The target is a large polyvalent protein-associated domain-containing protein from Spirosomataceae, and the binder is an antibody Fv. Numbering is sequential along each chain, not by an antibody scheme.

Target sequence: MELSLLRRLARERVKQDLVLPNVGIYREELGAEIRFNMAGVKECINQPFDPYREKILLLIDGLEEALLNATYVGFTSQQNHNRQHVVGYHFFETRIGGKTAYFNVQLTVQNQNYLYSITESIRWETLEQKNT

Starting design: VH: EVKLHQSGAELVNPGASVKISCKAPGYPSKHDLYEWVKQRPGHGLEWIGEIFPHYGLINYNEKFKDKATFTADTSSNTAYMQLSSLTSDDSAVYYCAKNSFQYWGQGTTVTVSS VL: DIELTQSPSSMYASLGERVTITCKASQDIDGFLNWFQQKPGKSPKTLIYHTNILADGVPSRFSGSGSGQDYSLIISSLEFEDMGIYYCLQDHTLPLTFGGGTKLELK

Co-folded model of the target and the binder:
Amino acid sequence: MELSLLRRLARERVKQDLVLPNVGIYREELGAEIRFNMAGVKECINQPFDPYREKILLLIDGLEEALLNATYVGFTSQQNHNRQHVVGYHFFETRIGGKTAYFNVQLTVQNQNYLYSITESIRWETLEQKNT
Amino acid sequence: EVKLHQSGAELVNPGASVKISCKAPGYPSKHDLYEWVKQRPGHGLEWIGEIFPHYGLINYNEKFKDKATFTADTSSNTAYMQLSSLTSDDSAVYYCAKNSFQYWGQGTTVTVSS
Amino acid sequence: DIELTQSPSSMYASLGERVTITCKASQDIDGFLNWFQQKPGKSPKTLIYHTNILADGVPSRFSGSGSGQDYSLIISSLEFEDMGIYYCLQDHTLPLTFGGGTKLELK
Repeated sequence: MELSLLRRLARERVKQDLVLPNVGIYREELGAEIRFNMAGVKECINQPFDPYREKILLLIDGLEEALLNATYVGFTSQQNHNRQHVVGYHFFETRIGGKTAYFNVQLTVQNQNYLYSITESIRWETLEQKNT
Repeated sequence: EVKLHQSGAELVNPGASVKISCKAPGYPSKHDLYEWVKQRPGHGLEWIGEIFPHYGLINYNEKFKDKATFTADTSSNTAYMQLSSLTSDDSAVYYCAKNSFQYWGQGTTVTVSS
Repeated sequence: DIELTQSPSSMYASLGERVTITCKASQDIDGFLNWFQQKPGKSPKTLIYHTNILADGVPSRFSGSGSGQDYSLIISSLEFEDMGIYYCLQDHTLPLTFGGGTKLELK
């Protein structure tokens, strides 16, 4: 019951506070803002993660601050022909429930940055830039 | 067992409005969620919608968005549902529930005269 | 909206019998399926949440199973107080939706 409650709260709070008003979180490493859409919100909520409850709590009360404080790690170009609208992904390191985690930020061909997922790991060998 | 307390039965004329209260015991939490459910004989249970009082977030079932209005008072630990422009189709038992249906109210019977 | 189809719509069963009630979703709901019992004249009561987790105070003769679109409520040995109407509910996708109910009566 608690997880079902928390998932619904996370989805609706991010939609209401970030997606519908088109909020941007500025990052100097991008020279641009990270924005939000419902596809990314659903992916963040639905993707398996350990610790899952703490990821959901971050979406409810701490997402904006975590994105502001995350450490830029690097960029990976999209090579998949089936995703021609995607230029690549920026990765930012954070901590969730005492474990290292990564914000995966999608860069589109329209030069927009969207939070796409929150992952436990990244493929370090594919990074084109590694900053901090 | 924790029970929610709903306001009493209503007998009303078509076109009127009613406001049902739902009071929870205990301490409020910022993650509190109230759900509203309609039950008519032969129609089973229908989800009307929900409210997260602390965050001010409200989700209506599209079927009820022009019928129901949710409010809440966190200081009194009470949720409200107002039903407007009542017709005979609105005659039902209305339940509130809390925190993903962990707790249920006793129900409020609304009867719209024909 | 996600449709939930319960089977059977009603049934008769004897005391001590194993009872199975099914709920089929119109799409994958990833285990976000809950079960409720409603006795005549009373509010619904939560029995099982998230497929197979018993709610507090629910007897161990109740269990749940399933995945994807197909879910079941099982009563291992029917008791007199188990008579009533059983509903499934999905909380995967808004709007939340209930099944049509299964009326369980003593044979």

The design sits mainly on the target's N-terminal helix. Heavy H31, L33, F52 and Y55 cover the target's L5, L6 and L9, while heavy E35 and E50 form salt bridges with target R8. Heavy K30 and Y55 reach target D61 on another helix, and the light chain touches target M1, S4 and R7. Every structure and binding outcome here comes from a model, not from measurement.

The first mutant swaps K to Y at heavy position 30, and binding is predicted to weaken sharply. The lysine forms a salt bridge with target D61, which a neutral tyrosine cannot replace. The mutant has no reliable pose, so blaming the lost charge pair is an inference.

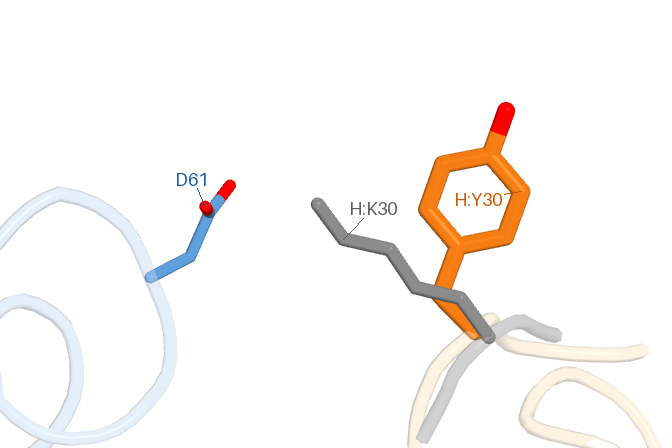
K to Y at heavy position 30 near target D61, with the old side chain gray, the new one orange and target residues blue. These views use one predicted model apiece and draw its polar contacts as dashes; a bond that most other predictions lack is treated as absent in the text.

Next comes N to Y at heavy position 59, and the predicted hold is looser. The asparagine only grazes target E12. A bulky ring may not fit there, but the model cannot place this mutant confidently enough to say.

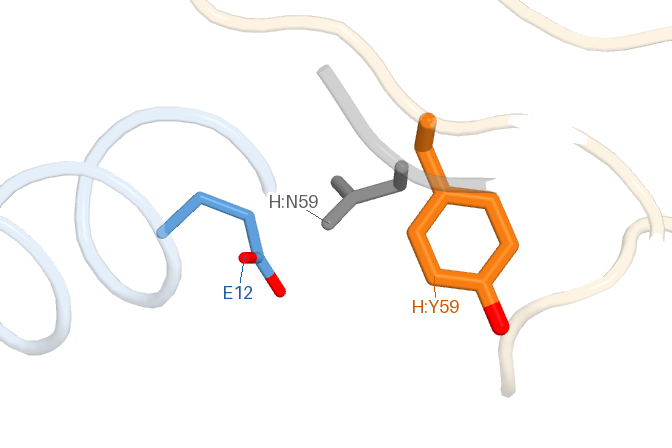
N to Y at heavy position 59, with target E12.

With F to M at light position 32, predicted binding strength grows. The phenylalanine lies against target R7, whereas the methionine makes no lasting contact. Heavy N59 gains hydrogen bonds to target E12 and Q16, while heavy S100 and light D91 lose theirs to target R8 and S4. Removing the ring may let the Fv settle differently. This becomes the running best.

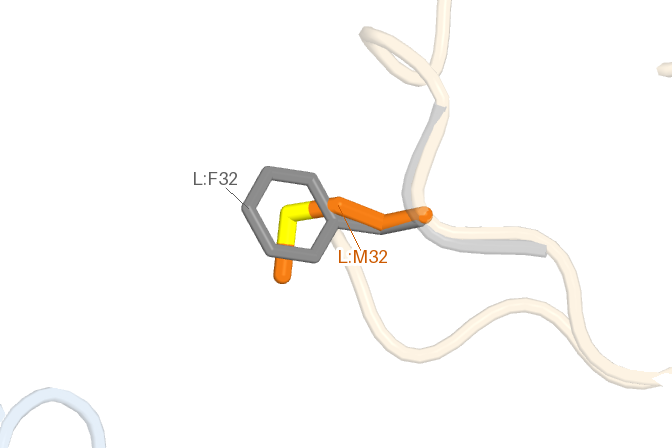
F to M at light position 32, with the old binder laid onto the new pose and no target residue near enough to draw.

When you swap H to A at heavy position 31, predicted affinity falls. Histidine covers target L6 and L9, but alanine reaches only L6. Heavy K30 and Y55 also lose target D61, suggesting that the histidine's bulk helps position its neighbours.

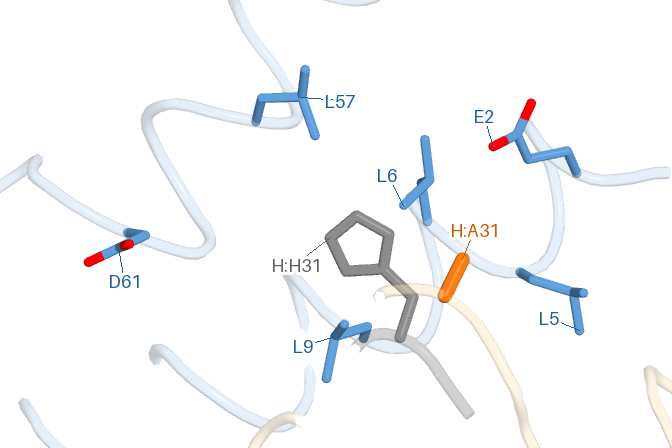
H to A at heavy position 31, with target residues including L6, L9 and D61.

E to D at heavy position 50 is expected to leave affinity about the same. The shorter acid keeps the salt bridge with target R8, and heavy F52 picks up contact with that arginine. Either length apparently serves, and the running best keeps its glutamate.

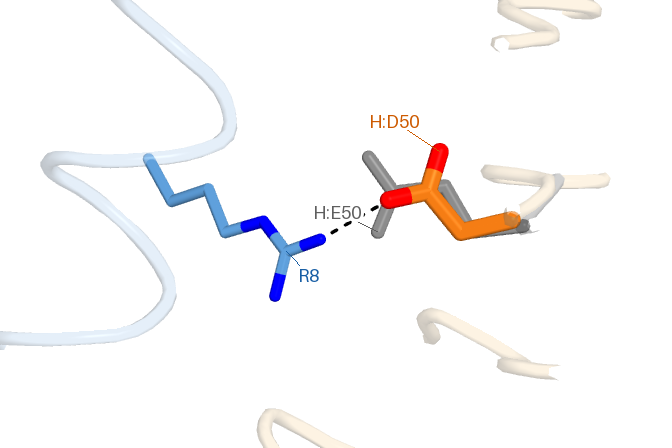
E to D at heavy position 50, with target R8.

If L goes to D at light position 94, binding is predicted to improve. Leucine merely brushes target R8 and E12, whereas aspartate forms a salt bridge with R8. That pairing seems to outweigh a nearby like charge on E12. Heavy F52 and Y55 add packing on target R8 and R13, respectively, though heavy N59 loses its bond to target Q16. The swap is carried forward.

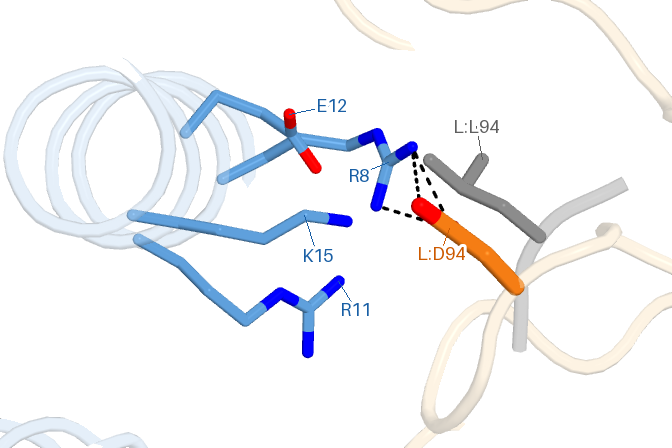
L to D at light position 94, with target R8, R11, E12 and K15.

The next change is Y to W at heavy position 55, and the modelled hold is much looser. Tyrosine lies against target L9, R13, I60 and D61, and hydrogen-bonds to D61. Tryptophan, larger and lacking the hydroxyl, keeps only L9 and R13. Heavy K30 loses its salt bridge too, so letting go of the D61 helix probably explains the drop.

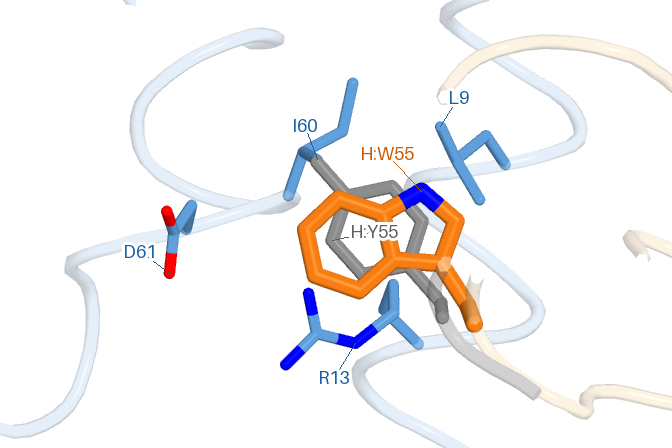
Y to W at heavy position 55, with target L9, R13, I60 and D61.

For the mutant with H to F at light position 92, predicted binding strength barely changes. Both residues hydrogen-bond to target R11 through their backbone, which may be why the side chain matters little. The running best is unchanged.

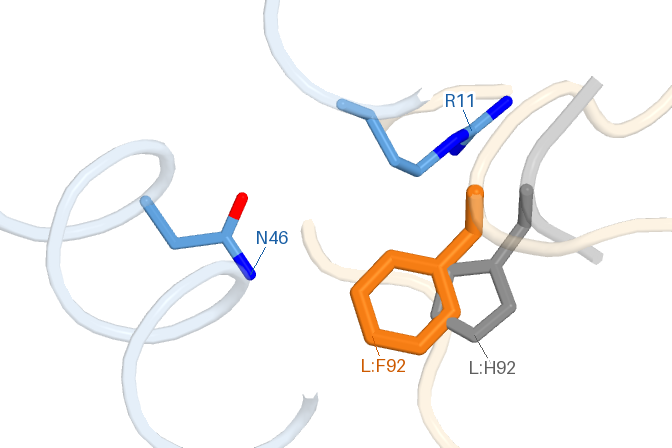
H to F at light position 92, with target R11 and N46.

When you swap S to R at heavy position 100, in CDR-H3, predicted affinity rises. Serine only skims target M1, S4 and L5, while the long arginine rests against S4, L5 and R8. That added contact appears to outweigh both the like charge of R8 and a few losses elsewhere, including light Y49's hydrogen bond to the target M1 backbone. The arginine joins the running best.

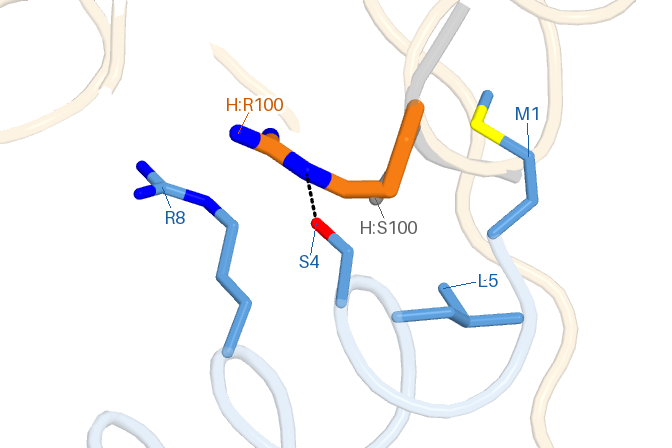
S to R at heavy position 100, with target M1, S4, L5 and R8.

G to K at light position 31, together with L to M at light position 96, is expected to raise affinity. Position 31 has no consistent target contact before or after. At 96, flexible methionine settles against target R8, which leucine hardly reaches, and light Y49 regains its bond to target M1. Neither swap is tested alone, so credit cannot be divided. Both are kept.

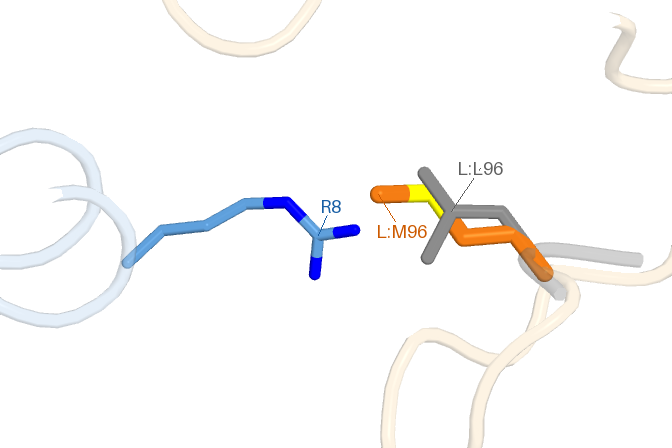
L to M at light position 96, with target R8.

If R goes to L at heavy position 100, predicted binding stays about the same. Leucine still covers target S4 and L5. It gives up arginine's hydrogen bond to S4 and its contact with target R8, but also sheds the like charge, and light H50 now bonds to S4. Taken with the serine result, this suggests that filling the space matters more than charge. The running best retains arginine.

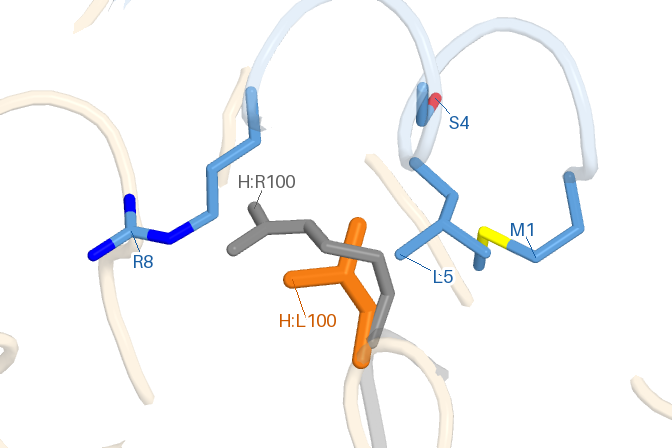
R to L at heavy position 100, with target M1, S4, L5 and R8.

Another mutant pairs K to N at heavy position 30 with D to P at light position 94, and the predicted hold is far looser. In the running best, the lysine pairs with target D61, and the aspartate now bridges both target R8 and R11. Neither replacement is charged, and proline also constrains the backbone. No dependable pose emerges, and either swap, or both, could be responsible.

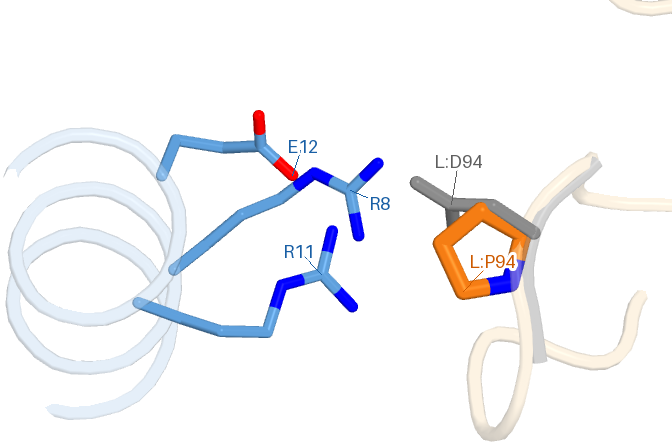
D to P at light position 94, with the mutant laid onto the earlier pose beside target R8, R11 and E12.

With D to E at light position 94, predicted binding strength shrinks. Glutamate keeps the salt bridges to target R8 and R11 and still sits near target E12, so the contacts do not explain the decline. Its extra length may simply fit less well. Aspartate stays.

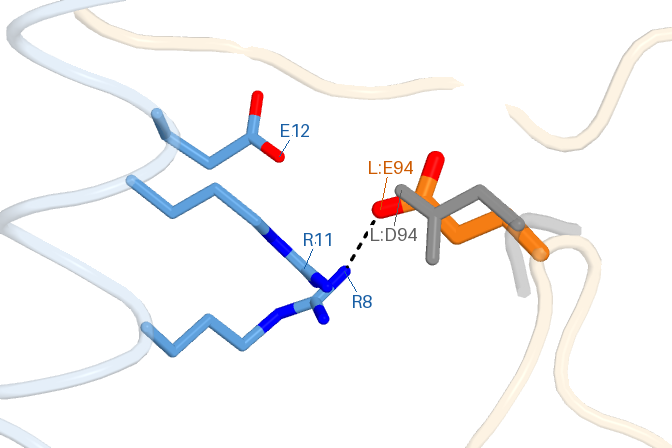
D to E at light position 94, with target R8, R11 and E12.

When you swap L to F at heavy position 33, predicted affinity falls. The ring keeps leucine's contact with target L5 and adds target R8. However, heavy F52 comes away from R8, heavy R100 stops packing on target S4, and light Y49 loses its bond to target M1. The larger side chain probably crowds an already filled spot.

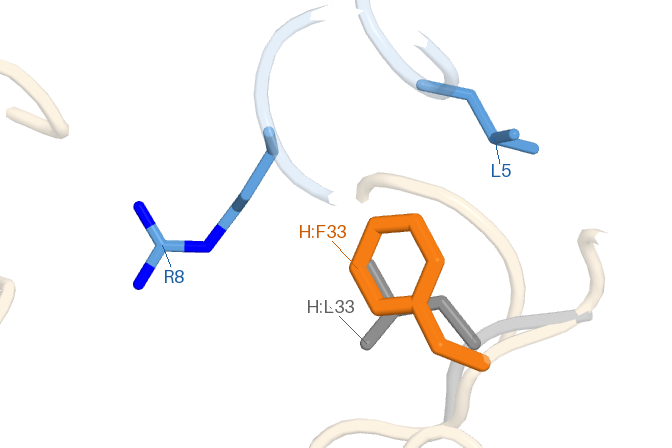
L to F at heavy position 33, with target L5 and R8.

L to Y at heavy position 57, combined with D to F at light position 94, is expected to lower affinity greatly. The leucine lies against target R13 and Q16, where a ring may be too large, and phenylalanine cannot replace the aspartate's salt bridges to target R8 and R11. The mutant's pose is uncertain, and the two effects cannot be separated.

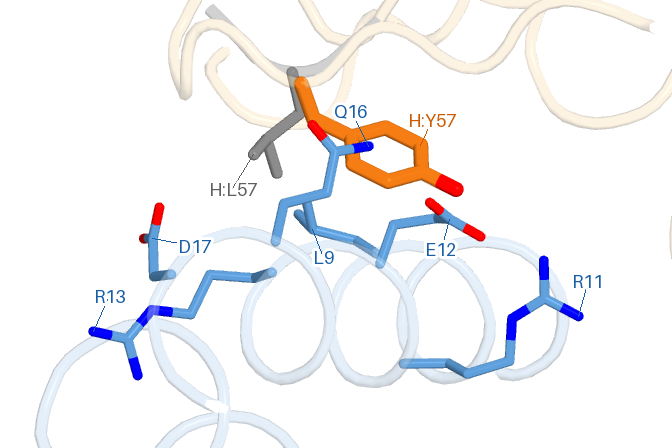
L to Y at heavy position 57, with the mutant laid onto the earlier pose beside target residues including R13 and Q16.

If F goes to I at heavy position 52, binding is predicted to weaken. The flat ring spans target R8, L9 and E12, whereas branched isoleucine reaches only L9. Heavy L33 gains contact with L9, but heavy E50 and Y55 lose packing on R8 and L9, respectively. The ring's broad face seems to support this whole patch.

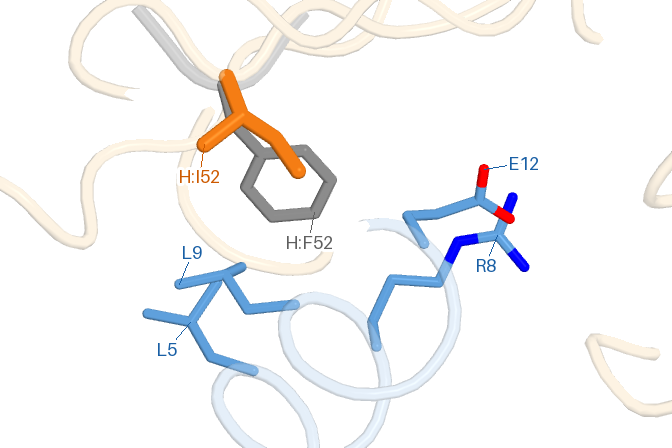
F to I at heavy position 52, with target L5, R8, L9 and E12.

The best design overall carries S to R at heavy position 100 and four light-chain swaps: G to K at 31, F to M at 32, L to D at 94 and L to M at 96. It is predicted to bind far better than the start, with a confidently modelled interface.

Final design: VH: EVKLHQSGAELVNPGASVKISCKAPGYPSKHDLYEWVKQRPGHGLEWIGEIFPHYGLINYNEKFKDKATFTADTSSNTAYMQLSSLTSDDSAVYYCAKNRFQYWGQGTTVTVSS VL: DIELTQSPSSMYASLGERVTITCKASQDIDKMLNWFQQKPGKSPKTLIYHTNILADGVPSRFSGSGSGQDYSLIISSLEFEDMGIYYCLQDHTDPMTFGGGTKLELK

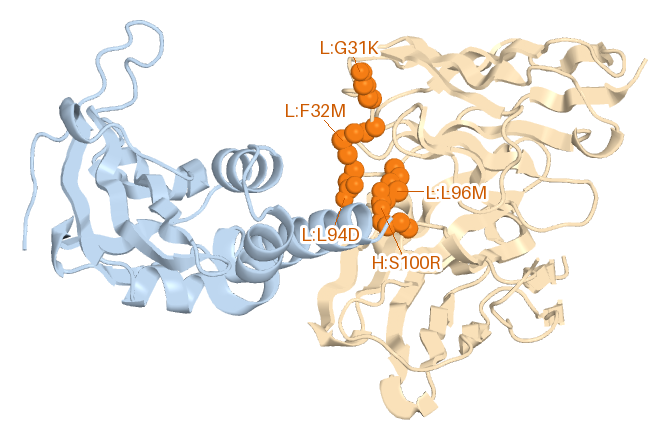
The final complex, with the target pale blue, the binder pale orange and side chains that differ from the start as orange spheres.

Against this target, the predictions favor acids beside its R8 and R11: glutamate or aspartate at heavy 50, and specifically aspartate at light 94. They favor close packing along its S4, L5, L6, R8 and L9, from histidine at heavy 31, leucine at heavy 33, phenylalanine at heavy 52 and either arginine or leucine at heavy 100. Target D61 appears best held by lysine at heavy 30 together with tyrosine at heavy 55. Methionine is preferred to phenylalanine at light 32, and light 31 and 96 are supported only as a pair. The predictions argue against losing the D61 contacts, trimming heavy 31 or 52, and introducing larger rings at heavy 33, 55 or 59.